Researcher: The target is a NUDIX hydrolase: MHPPQPLMILVAGPYRSGTGDDPALIAANVRAMNDMAVRLFRAGHLPVLGEWFALPLIEHAGSRQIGDEIFNEIFHPVARRLVARCDACLRIGGPSKGADEMVELSRSMGKQVFFSFDEVPGCA

The starting nanobody, numbered sequentially along its chain, is: QLQLVESGGGLVQAGGSMRLSCAASGSTIFSLDGWHRQAPGKQRELVAAILLGYTSYDDSVKGRFTISRDNTKNTVYLQMNSLKVEDTAVYYCAREDLLPPTRTYWGQGTQVTVSS

The predicted pose of the binder on its target:
């Protein structure tokens, strides 16, 4: 029996969705995605979040708030480029149009899609 | 290394106003910033929070307190109006980075005393 190969897995979940723009709830969504990334790493995979790449670029480019012109220029395109480089997408959390778009994009590119950590094969 | 430096506390009469400031030595646009307070014999409680212009408040301070952030100065403010004796506490600013490595930083605390 061959062990599953390591995957590069995009974690997709809500950011502002479901929060009523409450700062603490937005932060909780981000913590949940970061926590899942640690779980994926310990399972032998390489986790990525779009935010890890997009937010530093957005800040350096001079964005002043979520949804401004600079934010919108960078945020979604970075995530789309990452999907192309990942082997799979793990969708977590509650309702989110943005996360569902990442799932649909992943499917359109022939990538694996997981909807829970339990679906992700362990890698030894 | 991020440092948070609080200022603006002190003694004020009930009904008065006071502004607390929390200057951060580092910059990030994606942090949860907040003010907490701890009255004698009580647990520390979140008073107000801000993330990129989105704000929330504890019910006891809604309409009286305003949290804001000046990204140019990397400073978070708490404007406290219509102060009550029960607002007396040590006020702490806090910042949680939302990008790894995620860490929570706390200021040293500043005393706010509201006299009747």
């Amino acid at each position: 029996m061959h062990p599953p190969q390591p995957l590069m897995i995009l974690v997709a979940g809500p950011y502002r969705s479901g929060t009523g723009d409450d700062p603490a709830l937005i932060a909780a969504n981000v913590r949940a995605m970061n926590d899942m990334a640690v779980r994926l790493f310990r399972a032998g995979h390489l986790p990525v979040l779009g935010e890890w790449f997009a937010l530093p670029l957005i800040e350096h480019a001079g964005s002043r708030q979520i949804g401004d012109e600079i934010f919108n220029e960078i945020f979604h395109p970075v995530a789309r480029r990452l999907v192309a480089r990942c082997d799979a997408c793990l969708r977590i959390g509650g309702p989110s149009k943005g996360a569902d778009e990442m799932v649909e994009l992943s499917r359109s590119m022939g990538k694996q899609v997981f909807f829970s950590f339990d679906e992700v094969p362990g890698c030894a | 290394q991020l440092q948070l430096v609080e200022s603006g506390g002190g003694l004020v009469q009930a009904g008065g106003s006071m502004r607390l400031s929390c200057a951060a030595s580092g910059s990030t646009i994606f942090s949860l910033d907040g003010w907490h307070r701890q009255a004698p014999g009580k647990q520390r409680e979140l008073v107000a929070a801000i993330l990129l212009g989105y704000t929330s408040y504890d019910d006891s301070v809604k309409g009286r307190f305003t949290i804001s952030r000046d990204n140019t100065k990397n400073t978070v403010y708490l404007q406290m109006n219509s102060l009550k004796v029960e607002d007396t506490a040590v006020y702490y600013c806090a910042r949680e980075d939302l990008l790894p490595p995620t860490r929570t930083y706390w200021g040293q605390g500043t005393q706010v005393t509201v006299s009747s």

Modeller: All structures and binding effects here are computed predictions, not measurements.

Researcher: What would you expect from T to I at position 28 and I to F at position 29, in the binder's CDR1? T28 grazes target E59, and I29 rests against it.

Modeller: Stronger predicted binding, so this variant becomes the running best. I28 still only grazes E59, but F29 contacts target L55, I58, E59, I66 and F71, with a backbone hydrogen bond to E59. The ring probably suits this hydrophobic patch, though neither replacement is isolated.

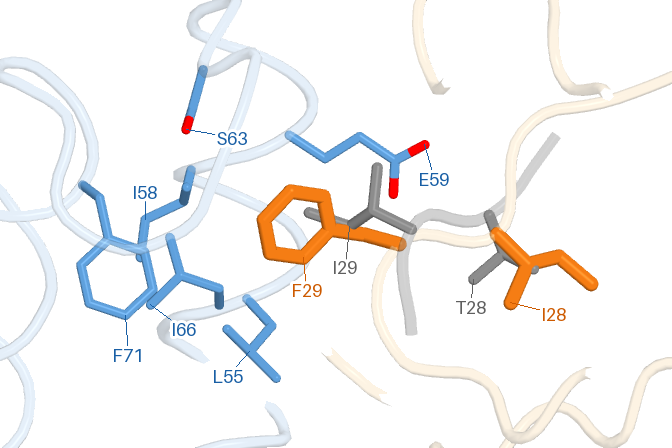
T to I at position 28 and I to F at position 29, with old side chains gray, new ones orange, and target residues including L55, E59 and F71 blue. These views use one predicted model apiece and draw its polar contacts as dashes; the text counts only contacts that most of the models share.

Researcher: What verdict would you give F to L at position 30 with P to I at position 100, in CDR3? F30 touches target Y15, V30 and L55; P100 touches target N34 and W52.

Modeller: Unfavourable; predicted binding drops sharply. No reliable bound arrangement emerges, so contacts cannot show which replacement is responsible.

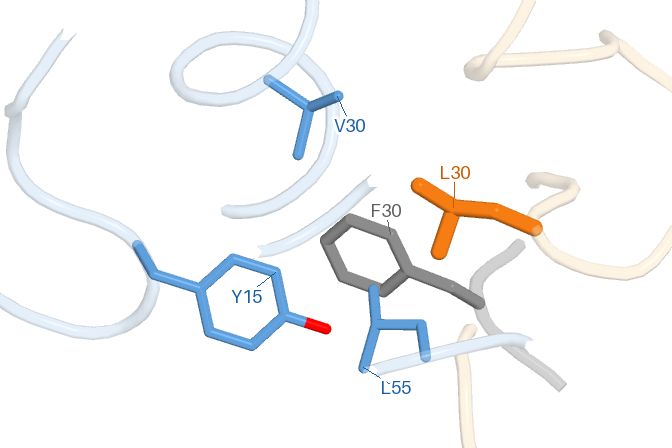
F to L at position 30, beside target Y15, V30 and L55.

Researcher: What does S to L at position 27 with I to V at position 50 do? S27 hydrogen-bonds to target E59, and I50, in CDR2, skims target P23.

Modeller: It greatly weakens modelled binding, leaving the binder's placement uncertain. Leucine's side chain cannot make serine's hydrogen bond, which may contribute.

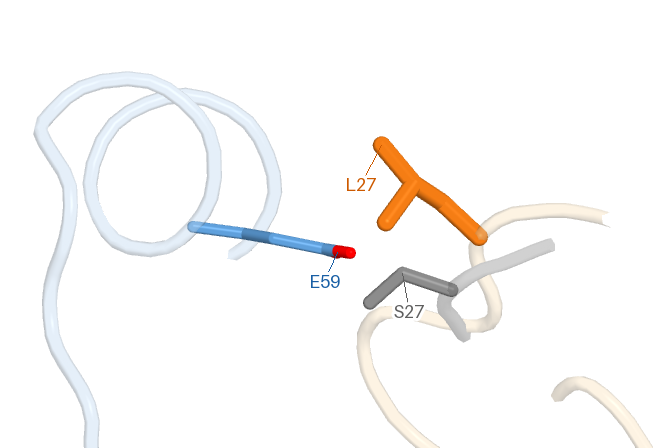
S to L at position 27, overlaid on the earlier pose near target E59.

Researcher: Would you expect F to V at position 30 with L to T at position 51 to help? F30 meets target Y15, V30 and L55, while L51 meets target P23, I26 and A27.

Modeller: No, it is predicted to hinder engagement. Binder V30 keeps only L55, and T51 only P23. Both smaller side chains probably leave hydrophobic surface uncovered.

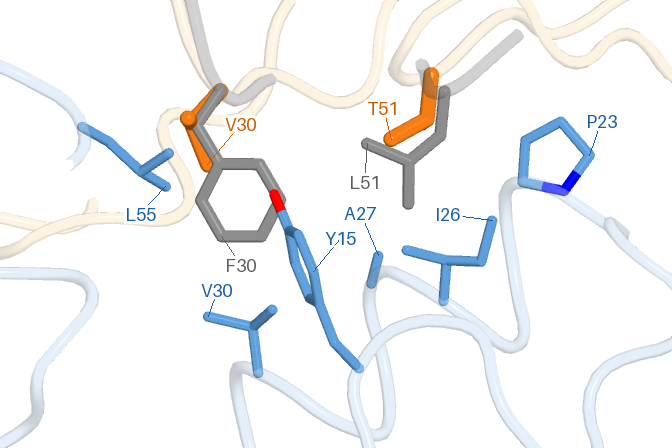
F to V at position 30 and L to T at position 51, with target Y15, P23, I26 and L55.

Researcher: How would you describe the impact of L to I at position 52 with T to L at position 102? L52 lies against target I66, and T102 brushes target N34.

Modeller: Negative, by prediction. I52 touches target Q65 and I66, and L102 touches target R31 and N34. However, binder S27 loses its hydrogen bond, and F30 and L51 lose some packing, which may outweigh those additions.

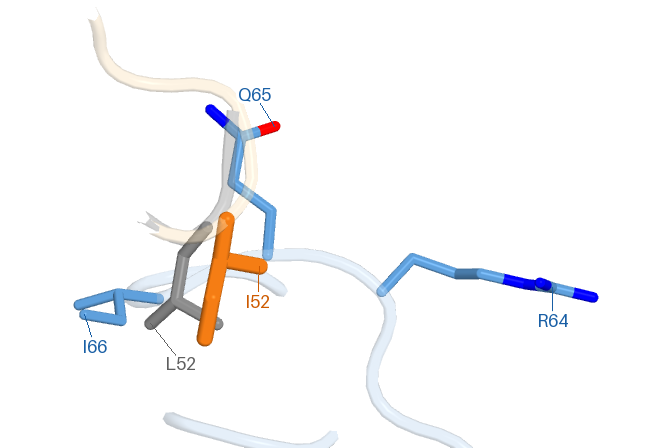
L to I at position 52 near target Q65 and I66, with the old binder overlaid on the new pose.

Researcher: Is A to V at position 49 with Y to W at position 54 better or worse than the running best? A49 skims target P23; Y54 hydrogen-bonds to target R16 and also contacts D21, P23 and I26.

Modeller: Far worse in the prediction, with no dependable pose. The larger side chains may crowd CDR2, and tryptophan lacks tyrosine's hydroxyl.

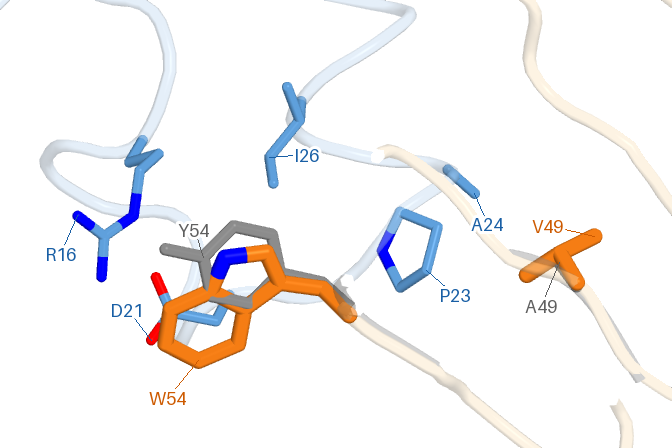
A to V at position 49 and Y to W at position 54, overlaid on the earlier pose near target R16, D21 and P23.

Researcher: What would you expect from L to G at position 51 with P to I at position 100? L51 covers target P23, I26 and A27; P100 meets target N34 and W52.

Modeller: Much weaker predicted binding, without a trustworthy placement. Introducing glycine and removing proline could loosen both loops as well as cost packing.

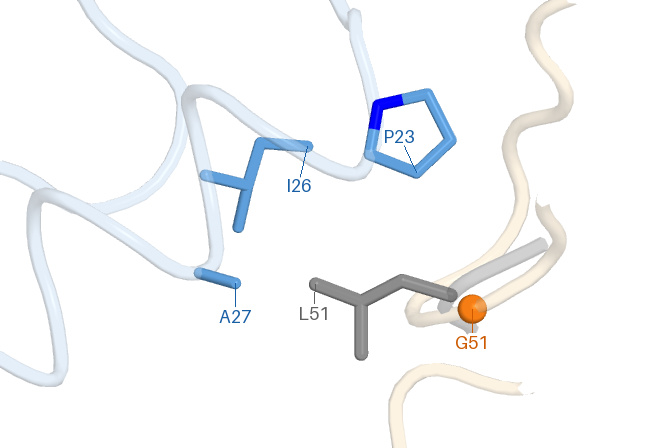
L to G at position 51, overlaid on the earlier pose near target P23, I26 and A27.

Researcher: What is your verdict on L to D at position 52 with D to N at position 97? L52 touches target I66, while D97 has no consistent target contact.

Modeller: Favourable; predicted binding rises greatly, and both replacements join the running best. D52 keeps I66 and adds a hydrogen bond to target Y15, while binder F29 gains target S63 and F30 gains I66. The carboxylate plausibly suits tyrosine's hydroxyl. N97 makes no lasting contact, but could contribute indirectly.

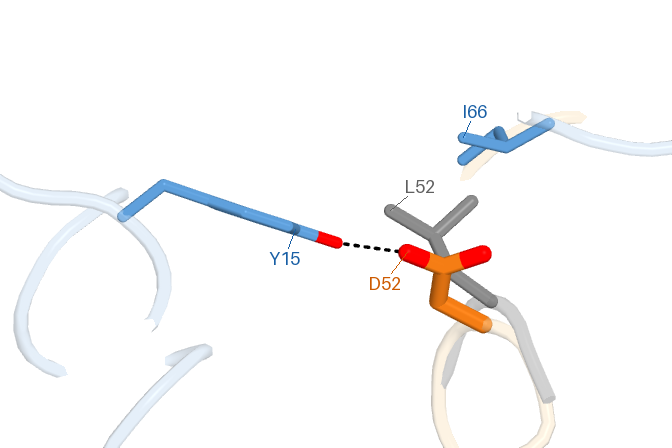
L to D at position 52, beside target Y15 and I66.

Researcher: What does F to G at position 30 with S to N at position 31 do? F30 now contacts target Y15, V30, L55 and I66; S31 has no regular partner.

Modeller: Nothing notable; predicted binding holds steady, and the running best stays. G30 only brushes L55, and N31 finds no partner. Binder I28 gains contacts with target E59 and R64, including a backbone hydrogen bond to E59, perhaps offsetting the missing ring.

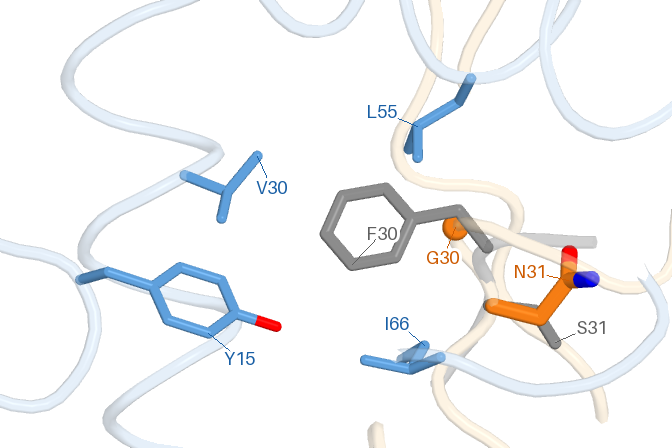
F to G at position 30 and S to N at position 31, with target Y15, V30, L55 and I66.

Researcher: Should L to W at position 32 with E to Y at position 96 help? L32 sits against target P23 and A27, and E96 forms a salt bridge with target R31.

Modeller: No, it is expected to hinder engagement severely, and no convincing complex emerges. Tryptophan may be too bulky against that helix, and tyrosine cannot supply the negative charge.

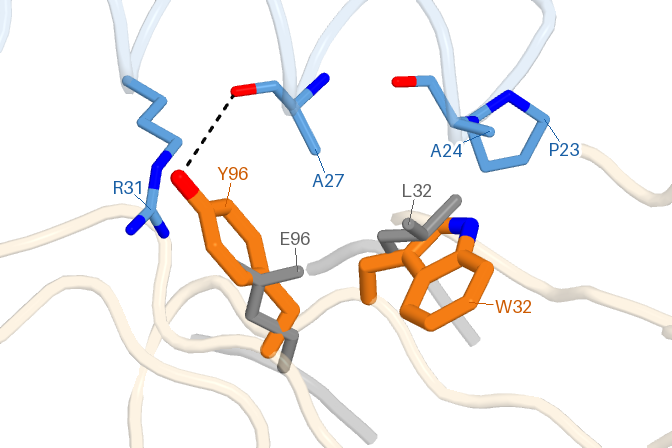
L to W at position 32 and E to Y at position 96, near target P23, A27 and R31.

Researcher: What is the impact of Y to L at position 54 with E to R at position 96? Y54 hydrogen-bonds to target R16 and touches D21 and I26; E96 pairs with target R31.

Modeller: Negative, the prediction suggests. L54 touches target D21 and I66 but loses the hydrogen bond, and R96 puts a positive charge beside R31. Both the lost bond and the repulsion could matter.

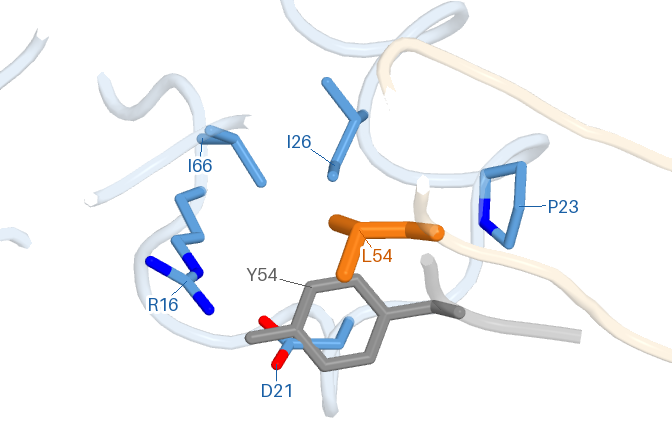
Y to L at position 54, with target R16, D21, I26 and I66.

Researcher: Tell me whether F to G at position 30 alone is better or worse than the running best, where F30 meets target Y15, V30, L55 and I66.

Modeller: Worse, as modelled. G30 scarcely reaches L55, and binder P100 loses target N34. Binder L98 and L99 gain contacts, but the I28 gains seen alongside N31 are absent, so the lost packing apparently goes uncompensated.

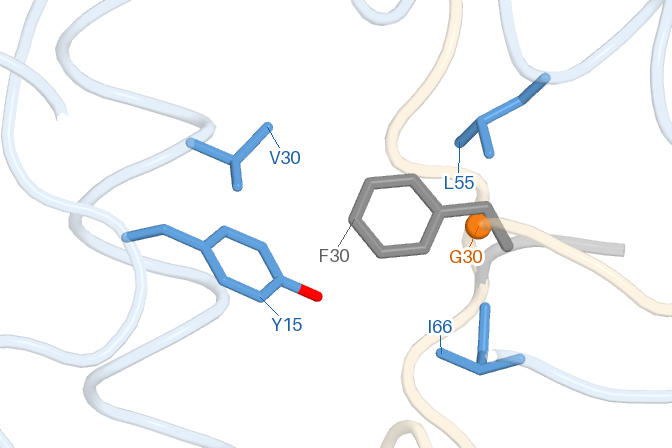
F to G at position 30, beside target Y15, V30, L55 and I66.

Researcher: What would you expect from L to G at position 51 with T to I at position 55? L51 contacts target P23, I26 and A27, while T55 grazes P23.

Modeller: Much weaker computed binding, with no settled pose. Every variant that shrinks position 51 fares poorly, suggesting leucine's packing matters, although each carries a second replacement.

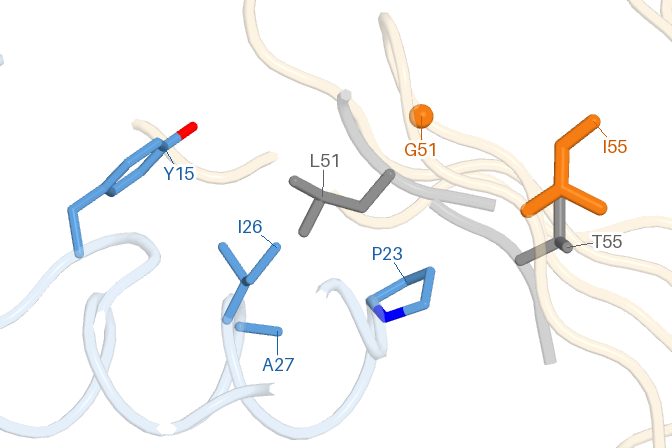
L to G at position 51 and T to I at position 55, overlaid on the earlier pose near target P23, I26 and A27.

Researcher: What verdict would you give D to E at position 52? D52 hydrogen-bonds to target Y15 and touches target I66.

Modeller: Unfavourable; predicted binding goes down. E52 keeps both interactions, but binder F30 loses I66 and L51 loses target A27. With the charge unchanged, the extra length probably shifts neighbouring residues.

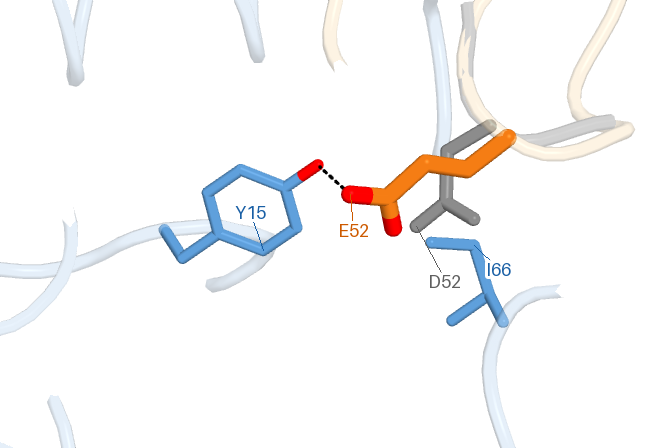
D to E at position 52, beside target Y15 and I66.

Researcher: What does S to R at position 27 with L to V at position 32 do? S27 hydrogen-bonds to target E59; L32 rests on target P23 and A27.

Modeller: It weakens predicted binding greatly. Both new residues only skim those partners, and binder F30, L51 and S56 lose contacts. Arginine forms no salt bridge despite its complementary charge, and valine may be too short.

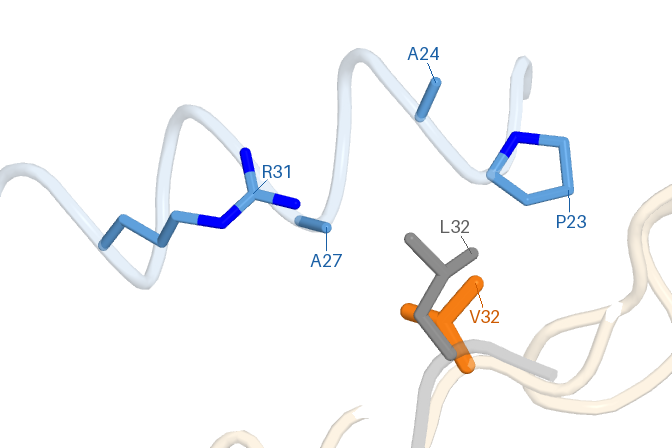
L to V at position 32, near target P23 and A27.

Researcher: Would you expect L to Y at position 51 with D to F at position 52 to help? L51 covers target P23, I26 and A27; D52 hydrogen-bonds to target Y15 and touches I66.

Modeller: No, modelled engagement is far poorer. Y51 takes over the Y15 hydrogen bond and keeps P23 and I26, while F52 meets target I58, I66 and F71. Yet binder S27 loses its hydrogen bond, and F29 loses target I58 and S63. The new rings may displace CDR1.

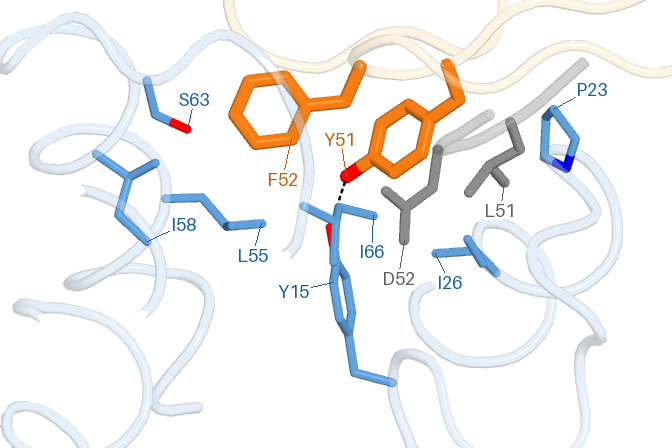
L to Y at position 51 and D to F at position 52, with target Y15, P23, I58 and I66.

Researcher: How would you describe the impact of F to L at position 30 alone? F30 contacts target Y15, V30, L55 and I66.

Modeller: Positive, by prediction, and the replacement is kept. L30 retains Y15, V30 and L55, trading I66 for target E51. Binder I28 gains target E59 and R64, with a backbone hydrogen bond to E59, though L32 loses target A27. Leucine may let the loop settle while preserving packing that glycine and valine lose. This casts suspicion on isoleucine at position 100 in the earlier pairing, although the background differed.

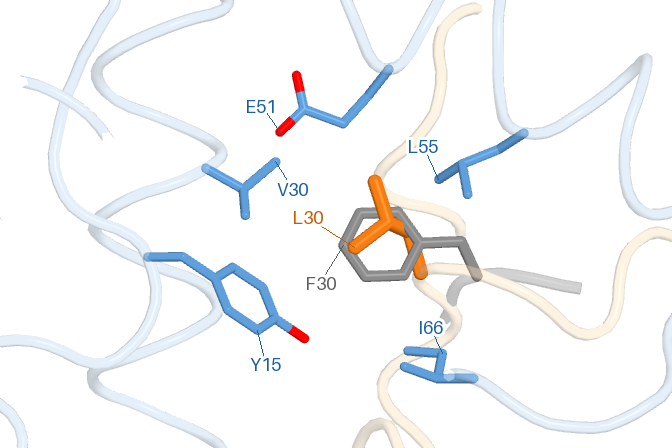
F to L at position 30, with target Y15, V30, E51 and L55.

Researcher: Which design is best overall?

Modeller: That variant, carrying I28, F29, L30, D52 and N97. It has a confidently modelled interface and is predicted to bind far better than the start: QLQLVESGGGLVQAGGSMRLSCAASGSIFLSLDGWHRQAPGKQRELVAAILDGYTSYDDSVKGRFTISRDNTKNTVYLQMNSLKVEDTAVYYCARENLLPPTRTYWGQGTQVTVSS

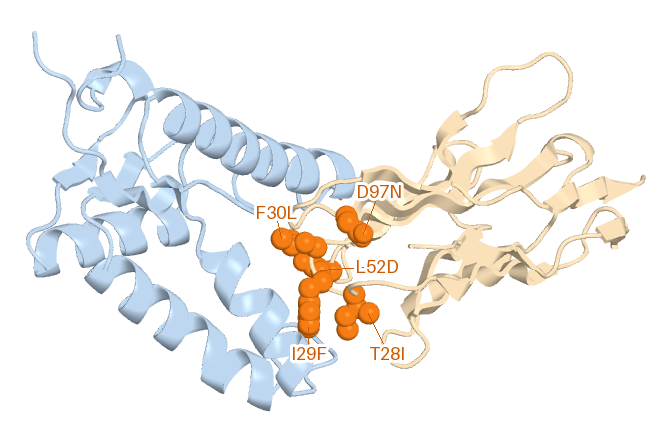
The final complex, with the target pale blue, the binder pale orange and side chains that differ from the start as orange spheres.

Researcher: What does this target want from a binder?

Modeller: The predictions favour a hydrophobic centre: an aromatic ring at binder position 29 against target L55, I58 and I66, leucine at 30 against target Y15, V30 and L55, and leucines at 32 and 51 around target P23. In CDR3, L98, L99 and P100 cover the target's A27, N34 and W52.

They also favour specific polar partners: serine at 27 for target E59, a short acid at 52 for target Y15, tyrosine at 54 for target R16, and glutamate at 96 for target R31.

They disfavour glycine alone at 30 and glutamate at 52. Less certainly, because the replacements come in pairs, they discourage resizing 32 or 51, crowding CDR2 with larger rings, replacing P100, or placing positive charge beside target R31.